# A nanobody against an archaeal ArnR1-like protein, mutation by mutation

The starting design was a 120-residue nanobody (VHH) modelled against an ArnR1-like winged helix-turn-helix domain-containing protein from Archaea. All structures and outcomes described here were computed, and none came from a binding measurement.

Target sequence: MIFVRARGEDGNESGTSKDEPIRRRSSLEIAADMLEAARKGARKTSIMYRANLSHALLQSYLGVLVGEELLNRSGEPERFHLSEKGSKLLRHLQELKRLERAYNRKLELINELLPPNR

Starting nanobody: EVQLVESGGGLVQAGGSLRLSCAASGFTGPIPSMTWYRQAPGKEREWVAAISSSGGATYADSVKGRFTISRDNSKNTVYLQMNSLKPEDTAVYYCNVAVLGGNDPPIAYWGQGTQVTVSS

Predicted starting complex, target first:
């Protein structure tokens, strides 16, 4: 296979991108941001701000993460904490992100030596 | 197209019971976790109960021991059995599914709601 299409070539942006538009996050990226925000325990509003979510999207994703036992809710007022399952998922998501970055860097090097469809 | 339809609401006296249903259509496989919310007049929407794809259930403290969530995967339907109802359970009840685990942008699906009214 001479040509390899970049997978997930996207916004590894530092926020100083020249003319590139802001890329929308995938659902996995949103979940990872929420789990990270809750690592040391967090209130709902803290998760919303740190994961950059609308209130509606926050509620839907919290329902899923709590429902799948990735986050535990407790206390009054309520706080959200990573479960053991949630911690495992976060580690996998972080590794997935590192692998995607490594894959894209390799693909860029290949394409520089053997450009696709010139 | 994914659609969620709630049913089973109504008027009931305090101490009574109701069973809500949320039927999902448009999924090509097993539905993921499903969540019940409720919203009373003038109040914010409140998380009530959720059931995972593997059938694990979680509940808000205010409903533990009174409400039971369950699912029937053959019908893509989730149920909320509500027992020992109190006037403060009066609300519109919504079911919700959010798509998680894909590379696509996040998508949430909501039903139109079913009214539950508990009189004293």
């Amino acid at each position: 296979m001479i040509f390899v299409r970049a997978r997930g070539e996207d916004g590894n942006e530092s926020g100083t991108s020249k003319d590139e538009p802001i890329r929308r996050r995938s659902s996995l990226e949103i979940a990872a941001d929420m789990l990270e925000a809750a690592r040391k325990g967090a209130r709902k509003t803290s998760i919303m701000y740190r994961a950059n979510l609308s209130h509606a999207l926050l509620q839907s994703y919290l329902g899923v993460l709590v429902g799948e036992e990735l986050l535990n809710r407790s206390g009054e007022p309520e706080r959200f904490h990573l479960s053991e399952k949630g911690s495992k998922l976060l580690r996998h998501l972080q590794e997935l992100k590192r692998l995607e970055r490594a894959y894209n860097r390799k693909l860029e090097l290949i394409n520089e030596l053997l450009p696709p469809n010139r | 197209e994914v659609q969620l339809v709630e049913s089973g609401g109504g008027l009931v006296q305090a101490g009574g019971s109701l069973r809500l249903s949320c039927a999902a259509s448009g999924f090509t496989g097993p539905i993921p976790s499903m969540t019940w919310y409720r919203q009373a007049p003038g109040k914010e929407r409140e998380w009530v109960a959720a059931i995972s794809s593997s059938g694990g259930a979680t509940y808000a403290d205010s409903v533990k021991g009174r409400f039971t969530i369950s699912r029937d995967n053959s019908k893509n339907t989730v149920y909320l059995q509500m027992n020992s109802l109190k006037p403060e359970d009066t609300a519109v009840y919504y079911c919700n599914v959010a798509v998680l685990g894909g590379n696509d942008p996040p998508i949430a699906y909501w039903g139109q709601g079913t009214q539950v009214t508990v009189s004293s």

Residues are numbered sequentially along each chain, without an antibody numbering scheme.

The nanobody sat with CDR3 stretched across the target's helices. Its Leu100 packed against target Ser27, Tyr61 and Val64, its Pro106 lay against target Ile30, Leu57 and Tyr61, and the backbone between them hydrogen-bonded to target Ser27. Ser33 in CDR1 and Ser52 and Ser53 in CDR2 gathered around target Glu68. From the framework, Tyr37 and Arg45 reached target Gln59, while Trp47 rested on target Val66 and Arg73.

Each step mutated the nanobody and compared the variant with the template, meaning the best design up to that point.

## 1. Thr58Asn and Gly102Val

In the variant with Thr58Asn and Gly102Val, predicted recognition of the target was better. In CDR2, Thr58 had grazed target Val66 and Gly67, and Asn58 grazed Val66 and Glu69. In CDR3, Val102 had no steady contact, whereas the glycine had hydrogen-bonded to target Ser27.

The pose shifted, taking nanobody Trp47 off target Val66 and bringing nanobody Asp61 near the like-charged target Glu76. These contacts did not explain the gain, and neither mutation could be credited alone. Both entered the template.

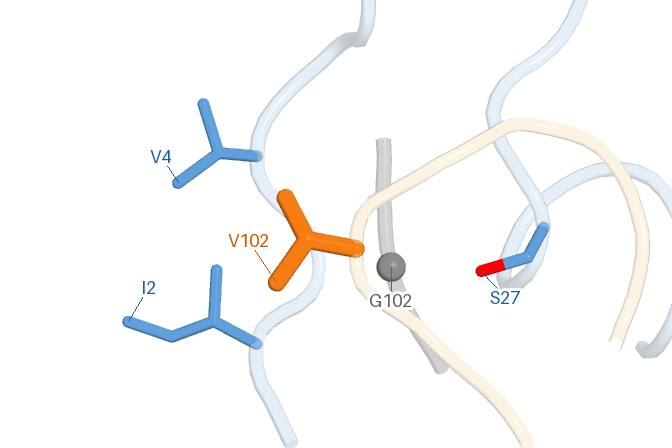
Gly102Val with target Ile2, Val4 and Ser27, showing the old side chain in gray, the new one in orange and target residues in blue. The close-ups each come from a single predicted structure, whose polar contacts are dashed; the text follows the consensus of the predictions, so the two can differ.

## 2. Ser33Tyr and Pro106Leu

Ser33Tyr and Pro106Leu were modelled together and appeared to impair binding. Ser33 had fitted against target Gly67 and Glu68, and Pro106 against target Ser60 and Tyr61. The variant could not be placed reliably, so its contacts were unknown. Tyrosine may have crowded a small site, or losing proline may have loosened CDR3. The template was kept.

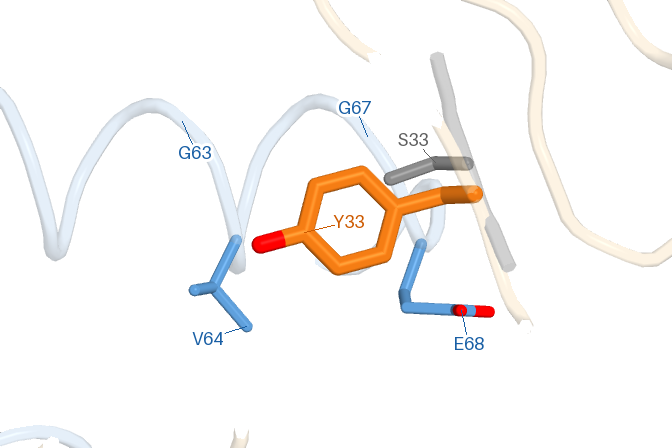
Ser33Tyr with target Gly63, Val64, Gly67 and Glu68.

## 3. Asn58Ile, Gly101Lys and Asn103Asp

The computed outcome of Asn58Ile, Gly101Lys and Asn103Asp was a loss of engagement. Ile58 packed on target Val66, which asparagine had only brushed. In CDR3, Lys101 kept the backbone hydrogen bond to target Ser27, while Asp103 lost a light touch on that residue.

The pose moved, restoring the starting framework contacts with target Gln59 but separating nanobody Ser52 from target Glu69 and Pro106 from target Ser60. Those losses may have outweighed the new packing. None of the mutations was retained.

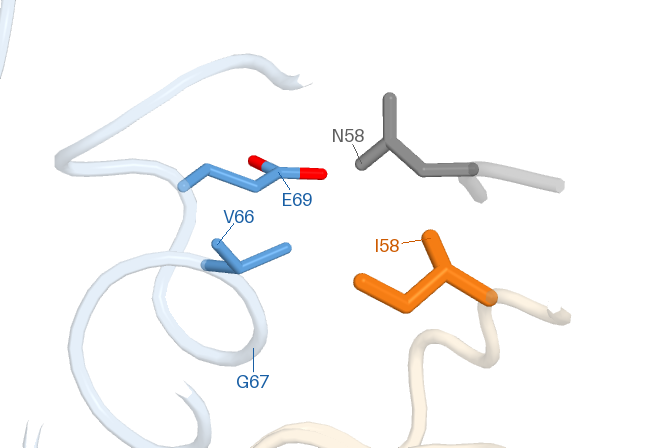
Asn58Ile with target Val66, Gly67 and Glu69.

## 4. Ala98Ile, Leu100Ile and Pro106Ile

With Ala98Ile, Leu100Ile and Pro106Ile, predicted binding worsened sharply. All three sites were in CDR3, where Ala98 had skimmed target Ser60 and Val64, and Leu100 and Pro106 had both packed on target Tyr61. No dependable pose emerged. Isoleucine branches right beside the backbone and may have suited this closely fitted loop poorly, although no single site could be blamed. The template stood.

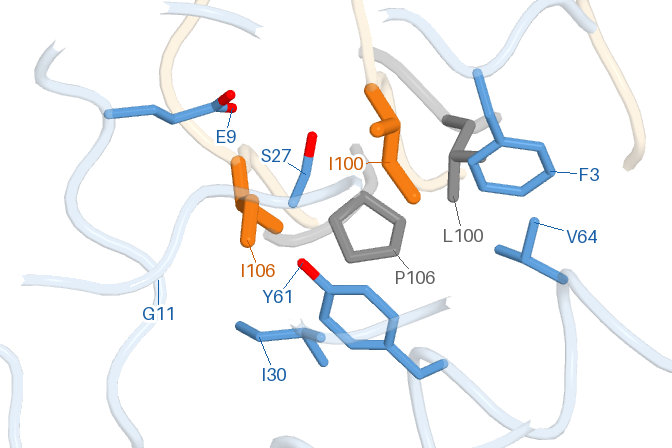
Leu100Ile and Pro106Ile with target residues including Ser27, Ile30, Tyr61 and Val64.

## 5. Gly101Glu

After Gly101Glu, predicted affinity held about level. Glu101 made the same backbone hydrogen bond to target Ser27 as glycine had. Nanobody Val102 also bonded to that serine, and Trp47 returned to target Val66, without a clear benefit. A contact made through the backbone probably left this position free to carry different side chains. The mutation was not adopted.

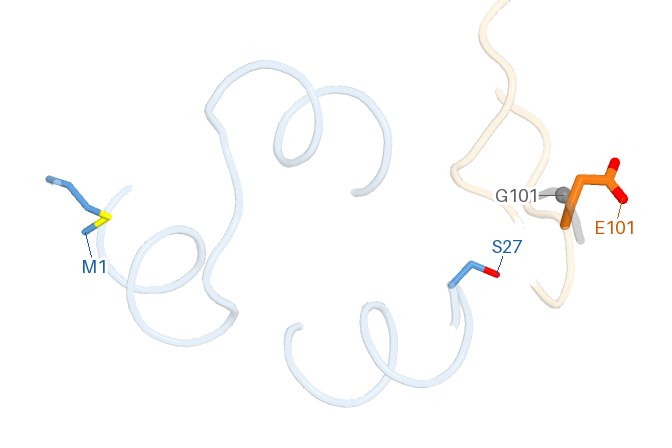
Gly101Glu with target Met1 and Ser27.

## 6. Ala98Val

In the Ala98Val variant, modelled recognition of the target was poorer. Alanine had lain lightly against target Ser60 and Val64, and with valine the complex had no trustworthy pose. This single mutation supported the suspicion from step 4 that branching beside the backbone fitted badly at position 98. Alanine stayed.

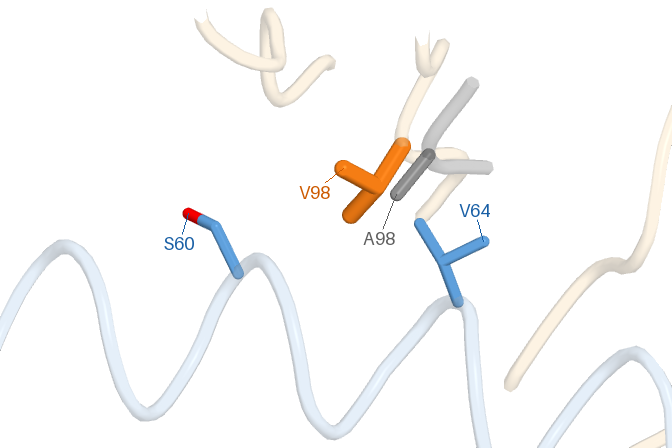
Ala98Val with target Ser60 and Val64.

## 7. Ser53Asp and Gly101Val

Modelled as a pair, Ser53Asp and Gly101Val appeared to impair binding severely. Ser53 had hydrogen-bonded to target Glu68 through both backbone and side chain, and Gly101 had bonded to target Ser27. The variant's placement was too uncertain to read. Replacing a hydroxyl with a negative charge beside a glutamate was a plausible cause, but a contribution from valine could not be excluded. Both were dropped.

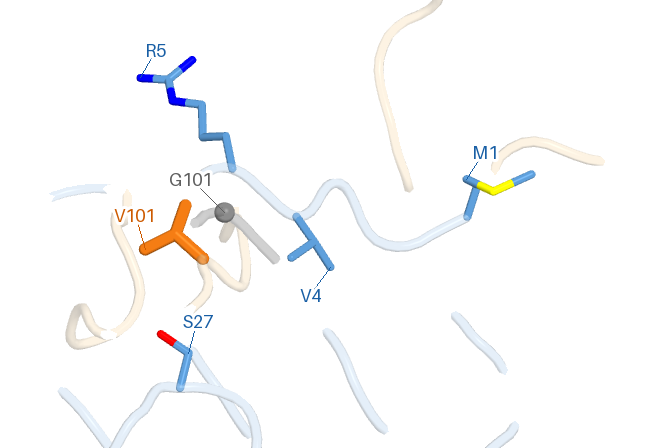
Gly101Val with target Met1, Val4, Arg5 and Ser27.

## 8. Ala98Asn

The predicted outcome of Ala98Asn was improved engagement. Where alanine had only skimmed the target helix, asparagine packed on its Gly63. Nanobody Val102 gained a backbone hydrogen bond to target Ser27, Pro105 settled on target Leu57, and Asp61 no longer lay close to target Glu76.

A glycine leaves an opening on a helix surface. Asparagine, which branches farther from the backbone than valine or isoleucine, may have reached it without crowding. Asn98 joined the template.

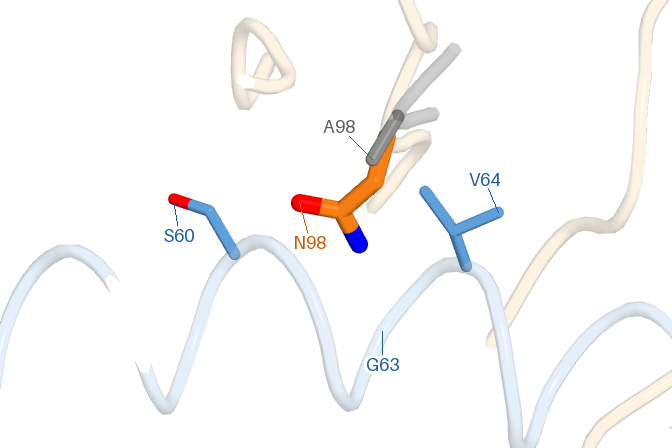
Ala98Asn with target Ser60, Gly63 and Val64.

## 9. Gly56Arg

With Gly56Arg, computed binding worsened. Gly56 in CDR2 had scarcely reached target Glu69, whereas arginine packed against it and formed a salt bridge. The contacts therefore did not account for the decline. Exposed salt bridges often contribute little, and the loop may have needed glycine's flexibility. The template was unchanged.

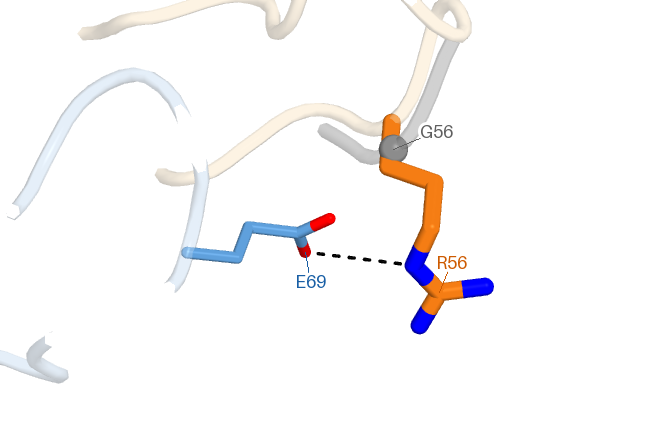
Gly56Arg with target Glu69.

## 10. Ser33Ala

As a result of Ser33Ala, predicted affinity increased. Like serine, alanine packed on target Gly67 and Glu68 and bonded to Glu68 through its backbone. Since the contacts were the same, the reason could only be inferred: a methyl group may have suited this snug site better than a hydroxyl with no evident partner on the target. Ala33 was carried forward.

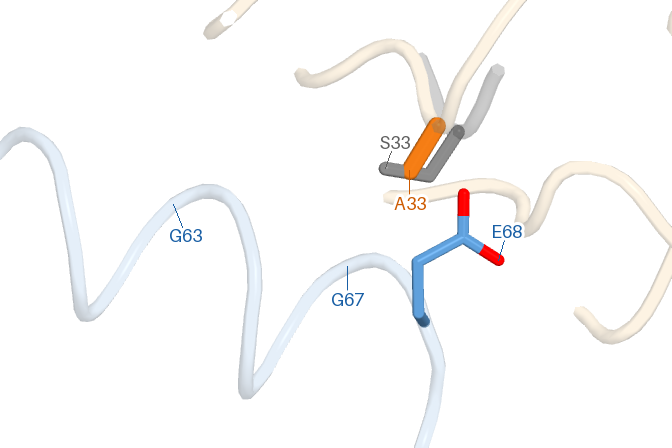
Ser33Ala with target Gly63, Gly67 and Glu68.

## 11. Leu100Phe

In the Leu100Phe variant, predicted recognition was better. Leucine had been packing on target Tyr61 and Val64. Phenylalanine kept that packing and extended it to target Ser27 and Leu28, and nanobody Val102 also came to rest on Leu28. The broad, nonpolar ring probably covered this largely hydrophobic patch more fully. Phe100 entered the template.

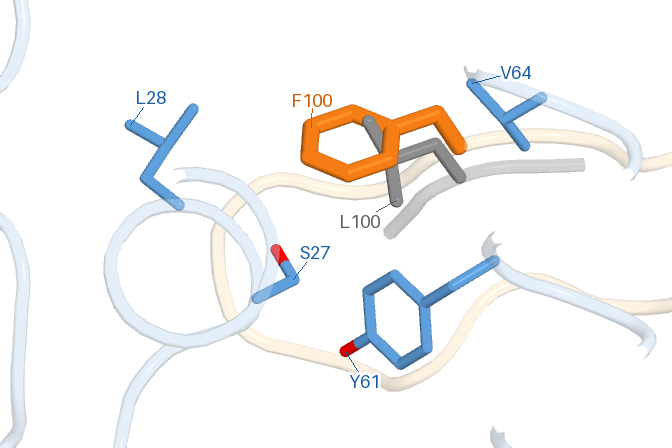
Leu100Phe with target Ser27, Leu28, Tyr61 and Val64.

## 12. Asn103Ser, Pro105Trp and Pro106Val

The combination of Asn103Ser, Pro105Trp and Pro106Val appeared in the model to impair binding greatly. Ser103 turned a glancing contact into a backbone hydrogen bond with target Ser27, and Val106 kept proline's packing on target Ser60, Tyr61 and Val64. Trp105, however, gave up target Leu57 and merely brushed Ser27 and Tyr61.

Nanobody Asp104 gained a bond to target Tyr61, but Asn98 lost target Ser60, and Val102 lost its backbone pairing with Ser27 and its packing on Leu28. Removing both prolines may have let CDR3 rearrange. The variant was set aside.

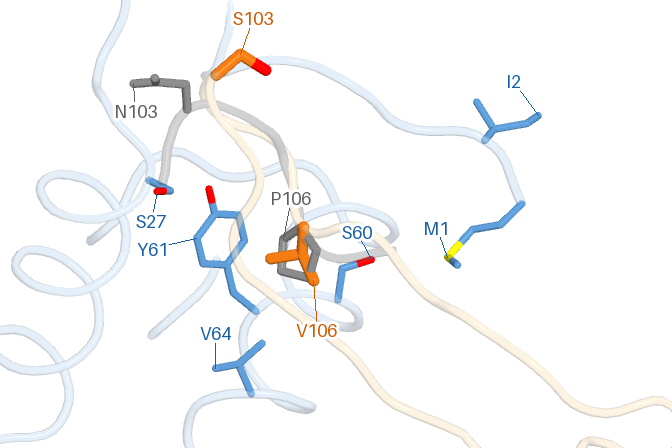
Pro106Val and Asn103Ser with target residues including Ser27, Ser60, Tyr61 and Val64.

## 13. Gly56Arg

On the current template, the computed outcome of Gly56Arg was again a loss. Arginine once more replaced a faint contact with packing and a salt bridge to target Glu69. This time nanobody Asn58 bonded to that glutamate while Ser52 lost its hold on it. Displacing Ser52 may have added to the cost, but could not explain step 9, where that contact survived. Glycine remained.

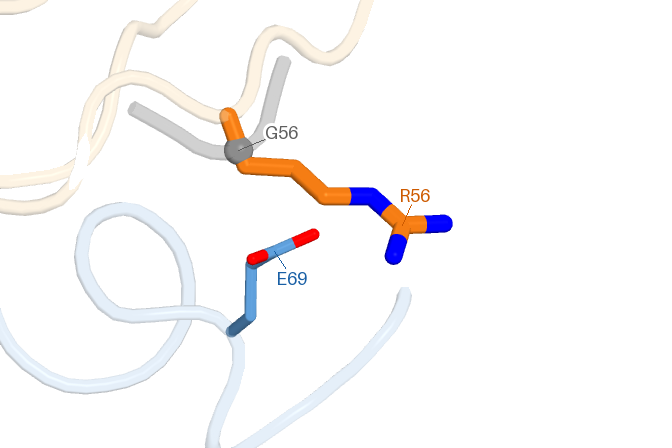
Gly56Arg with target Glu69.

## 14. Gly101Arg, Asp104Ser and Ala108Pro

With Gly101Arg, Asp104Ser and Ala108Pro, all in CDR3, predicted binding improved. Arg101 preserved the backbone hydrogen bond to target Ser27, and Ser104 made one where aspartate had only grazed it. Position 108 had no steady target contact before or after. The added bond, a more positive loop or stiffening by proline could each have helped, and their effects were not separated. All three were kept.

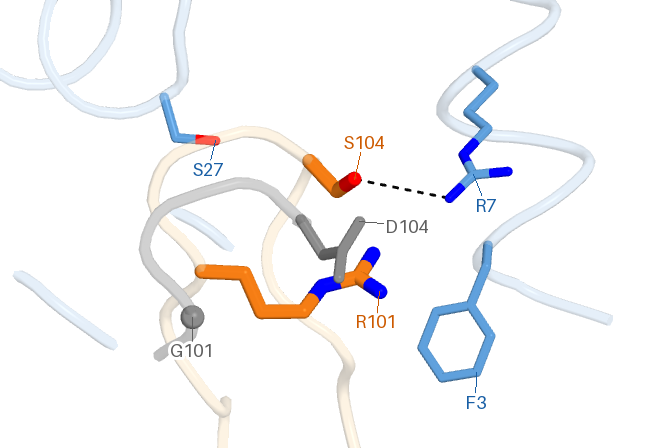
Asp104Ser and Gly101Arg with target Phe3, Arg7 and Ser27.

## 15. Asn103Gln

Following Asn103Gln, expected affinity was about the same. Asparagine had just touched target Ser27, and the longer glutamine found no lasting partner. This side chain seemed to contribute little to the interface, and the template kept Asn103.

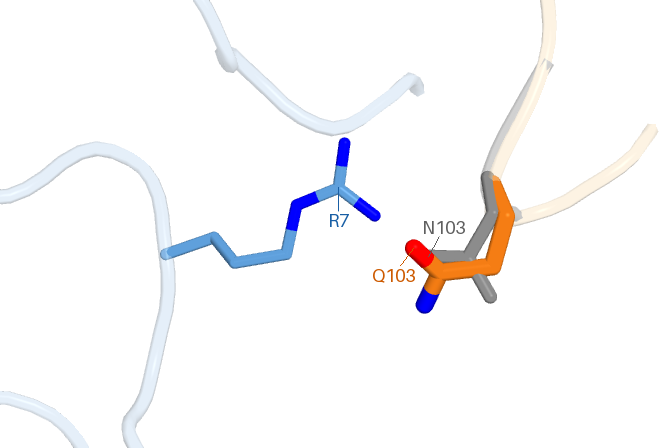
Asn103Gln with target Arg7.

## 16. Ser54Glu

In the Ser54Glu variant, predicted recognition remained intact, with no clear gain. Ser54 in CDR2 had lightly touched target Glu69. Glutamate instead formed a salt bridge with target Lys85, while nanobody Asn58 bonded to Glu69. The attraction may have been offset by the cost of shedding water or by the acidic target residues nearby. Serine was retained.

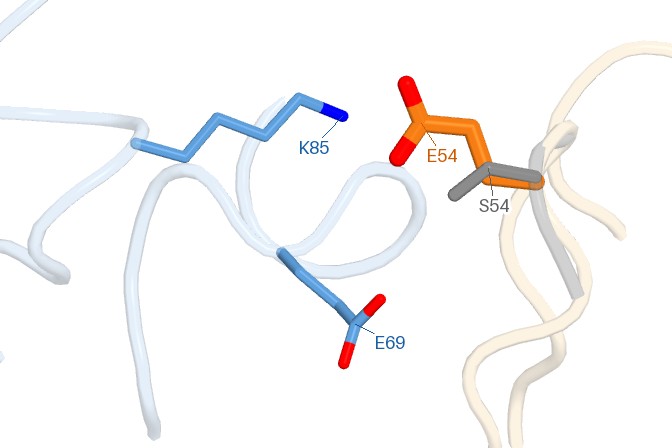
Ser54Glu with target Glu69 and Lys85.

## 17. Ala33Leu, Arg101Tyr and Pro105Thr

When Ala33Leu, Arg101Tyr and Pro105Thr were modelled, binding appeared much weaker. The original residues had engaged target Gly67 and Glu68, Ser27, and Leu57, respectively, but the variant had no reliable pose. Crowding at position 33 would fit steps 2 and 10, although either CDR3 mutation could also have been responsible. The template stood.

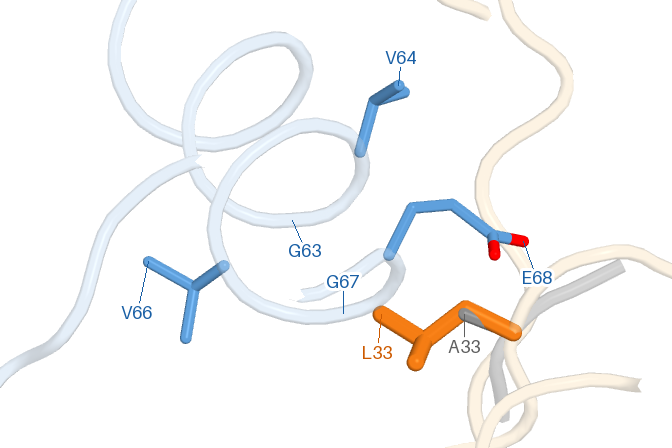
Ala33Leu, laid onto the earlier design's pose, with target Gly63, Val64, Val66, Gly67 and Glu68.

## 18. Phe100Tyr, Pro105Phe and Ile107Leu

The predicted outcome of Phe100Tyr, Pro105Phe and Ile107Leu was a large loss of engagement. Tyr100 stayed on target Ser27 but left Leu28 and Val64. Phe105 spread beyond target Leu57 to Arg24, Ile30 and Tyr61, while position 107 remained without steady contact.

Nanobody Asn98 came off target Gly63, and Arg101 and Val102 lost backbone bonds to target Ser27. Either the hydroxyl at 100 or the bulk at 105 may have pushed the loop out of place. These mutations were discarded.

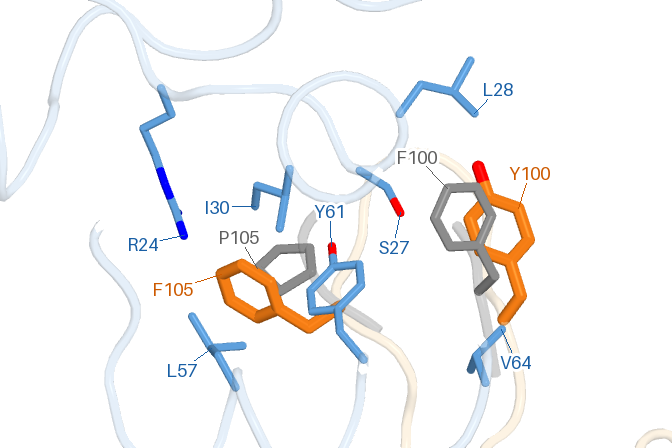
Phe100Tyr and Pro105Phe with target Arg24, Ser27, Leu28, Ile30, Leu57, Tyr61 and Val64.

## What this target wants from a binder

The best design came from step 14 and carried Ser33Ala, Thr58Asn, Ala98Asn, Leu100Phe, Gly101Arg, Gly102Val, Asp104Ser and Ala108Pro. Its interface was confidently modelled, and it was predicted to bind far better than the starting nanobody.

Final nanobody: EVQLVESGGGLVQAGGSLRLSCAASGFTGPIPAMTWYRQAPGKEREWVAAISSSGGANYADSVKGRFTISRDNSKNTVYLQMNSLKPEDTAVYYCNVNVFRVNSPPIPYWGQGTQVTVSS

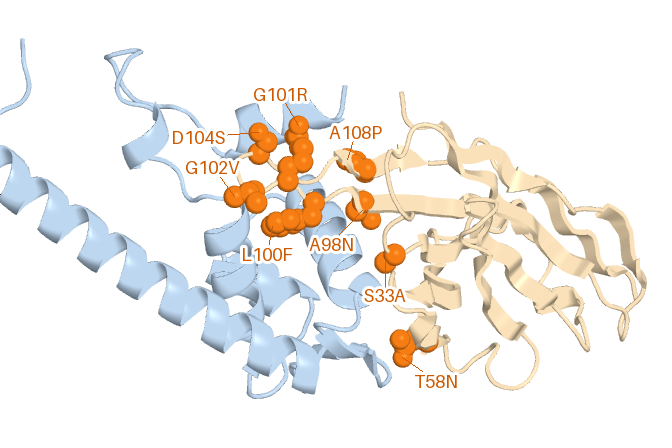
The final complex, with the target in pale blue, the nanobody in pale orange and side chains that differ from the start as orange spheres.

In CDR3, the predictions favored phenylalanine at 100 over target Leu28 and Val64, and asparagine at 98 against target Ser60 and Gly63. The backbone at 101, 102 and 104 held target Ser27, with some side-chain freedom at 101. Pro105 covered target Leu57, and Pro106 covered Ser60, Tyr61 and Val64. Every variant that replaced either proline fared worse, though always alongside other mutations.

Around target Gly67, Glu68 and Glu69, the predictions favored small residues: alanine at 33, glycine at 56, and hydrogen-bonding serines at 52 and 53. Framework Trp47 completed the interface on target Val66 and Arg73.

The predictions argued against valine at 98 and arginine at 56 and, less directly, against bulk at 33 or 105, a negative charge at 53 and tyrosine at 100. New salt bridges from CDR2 brought no predicted gain, whereas the successful single mutations refined the fit against the target's helices.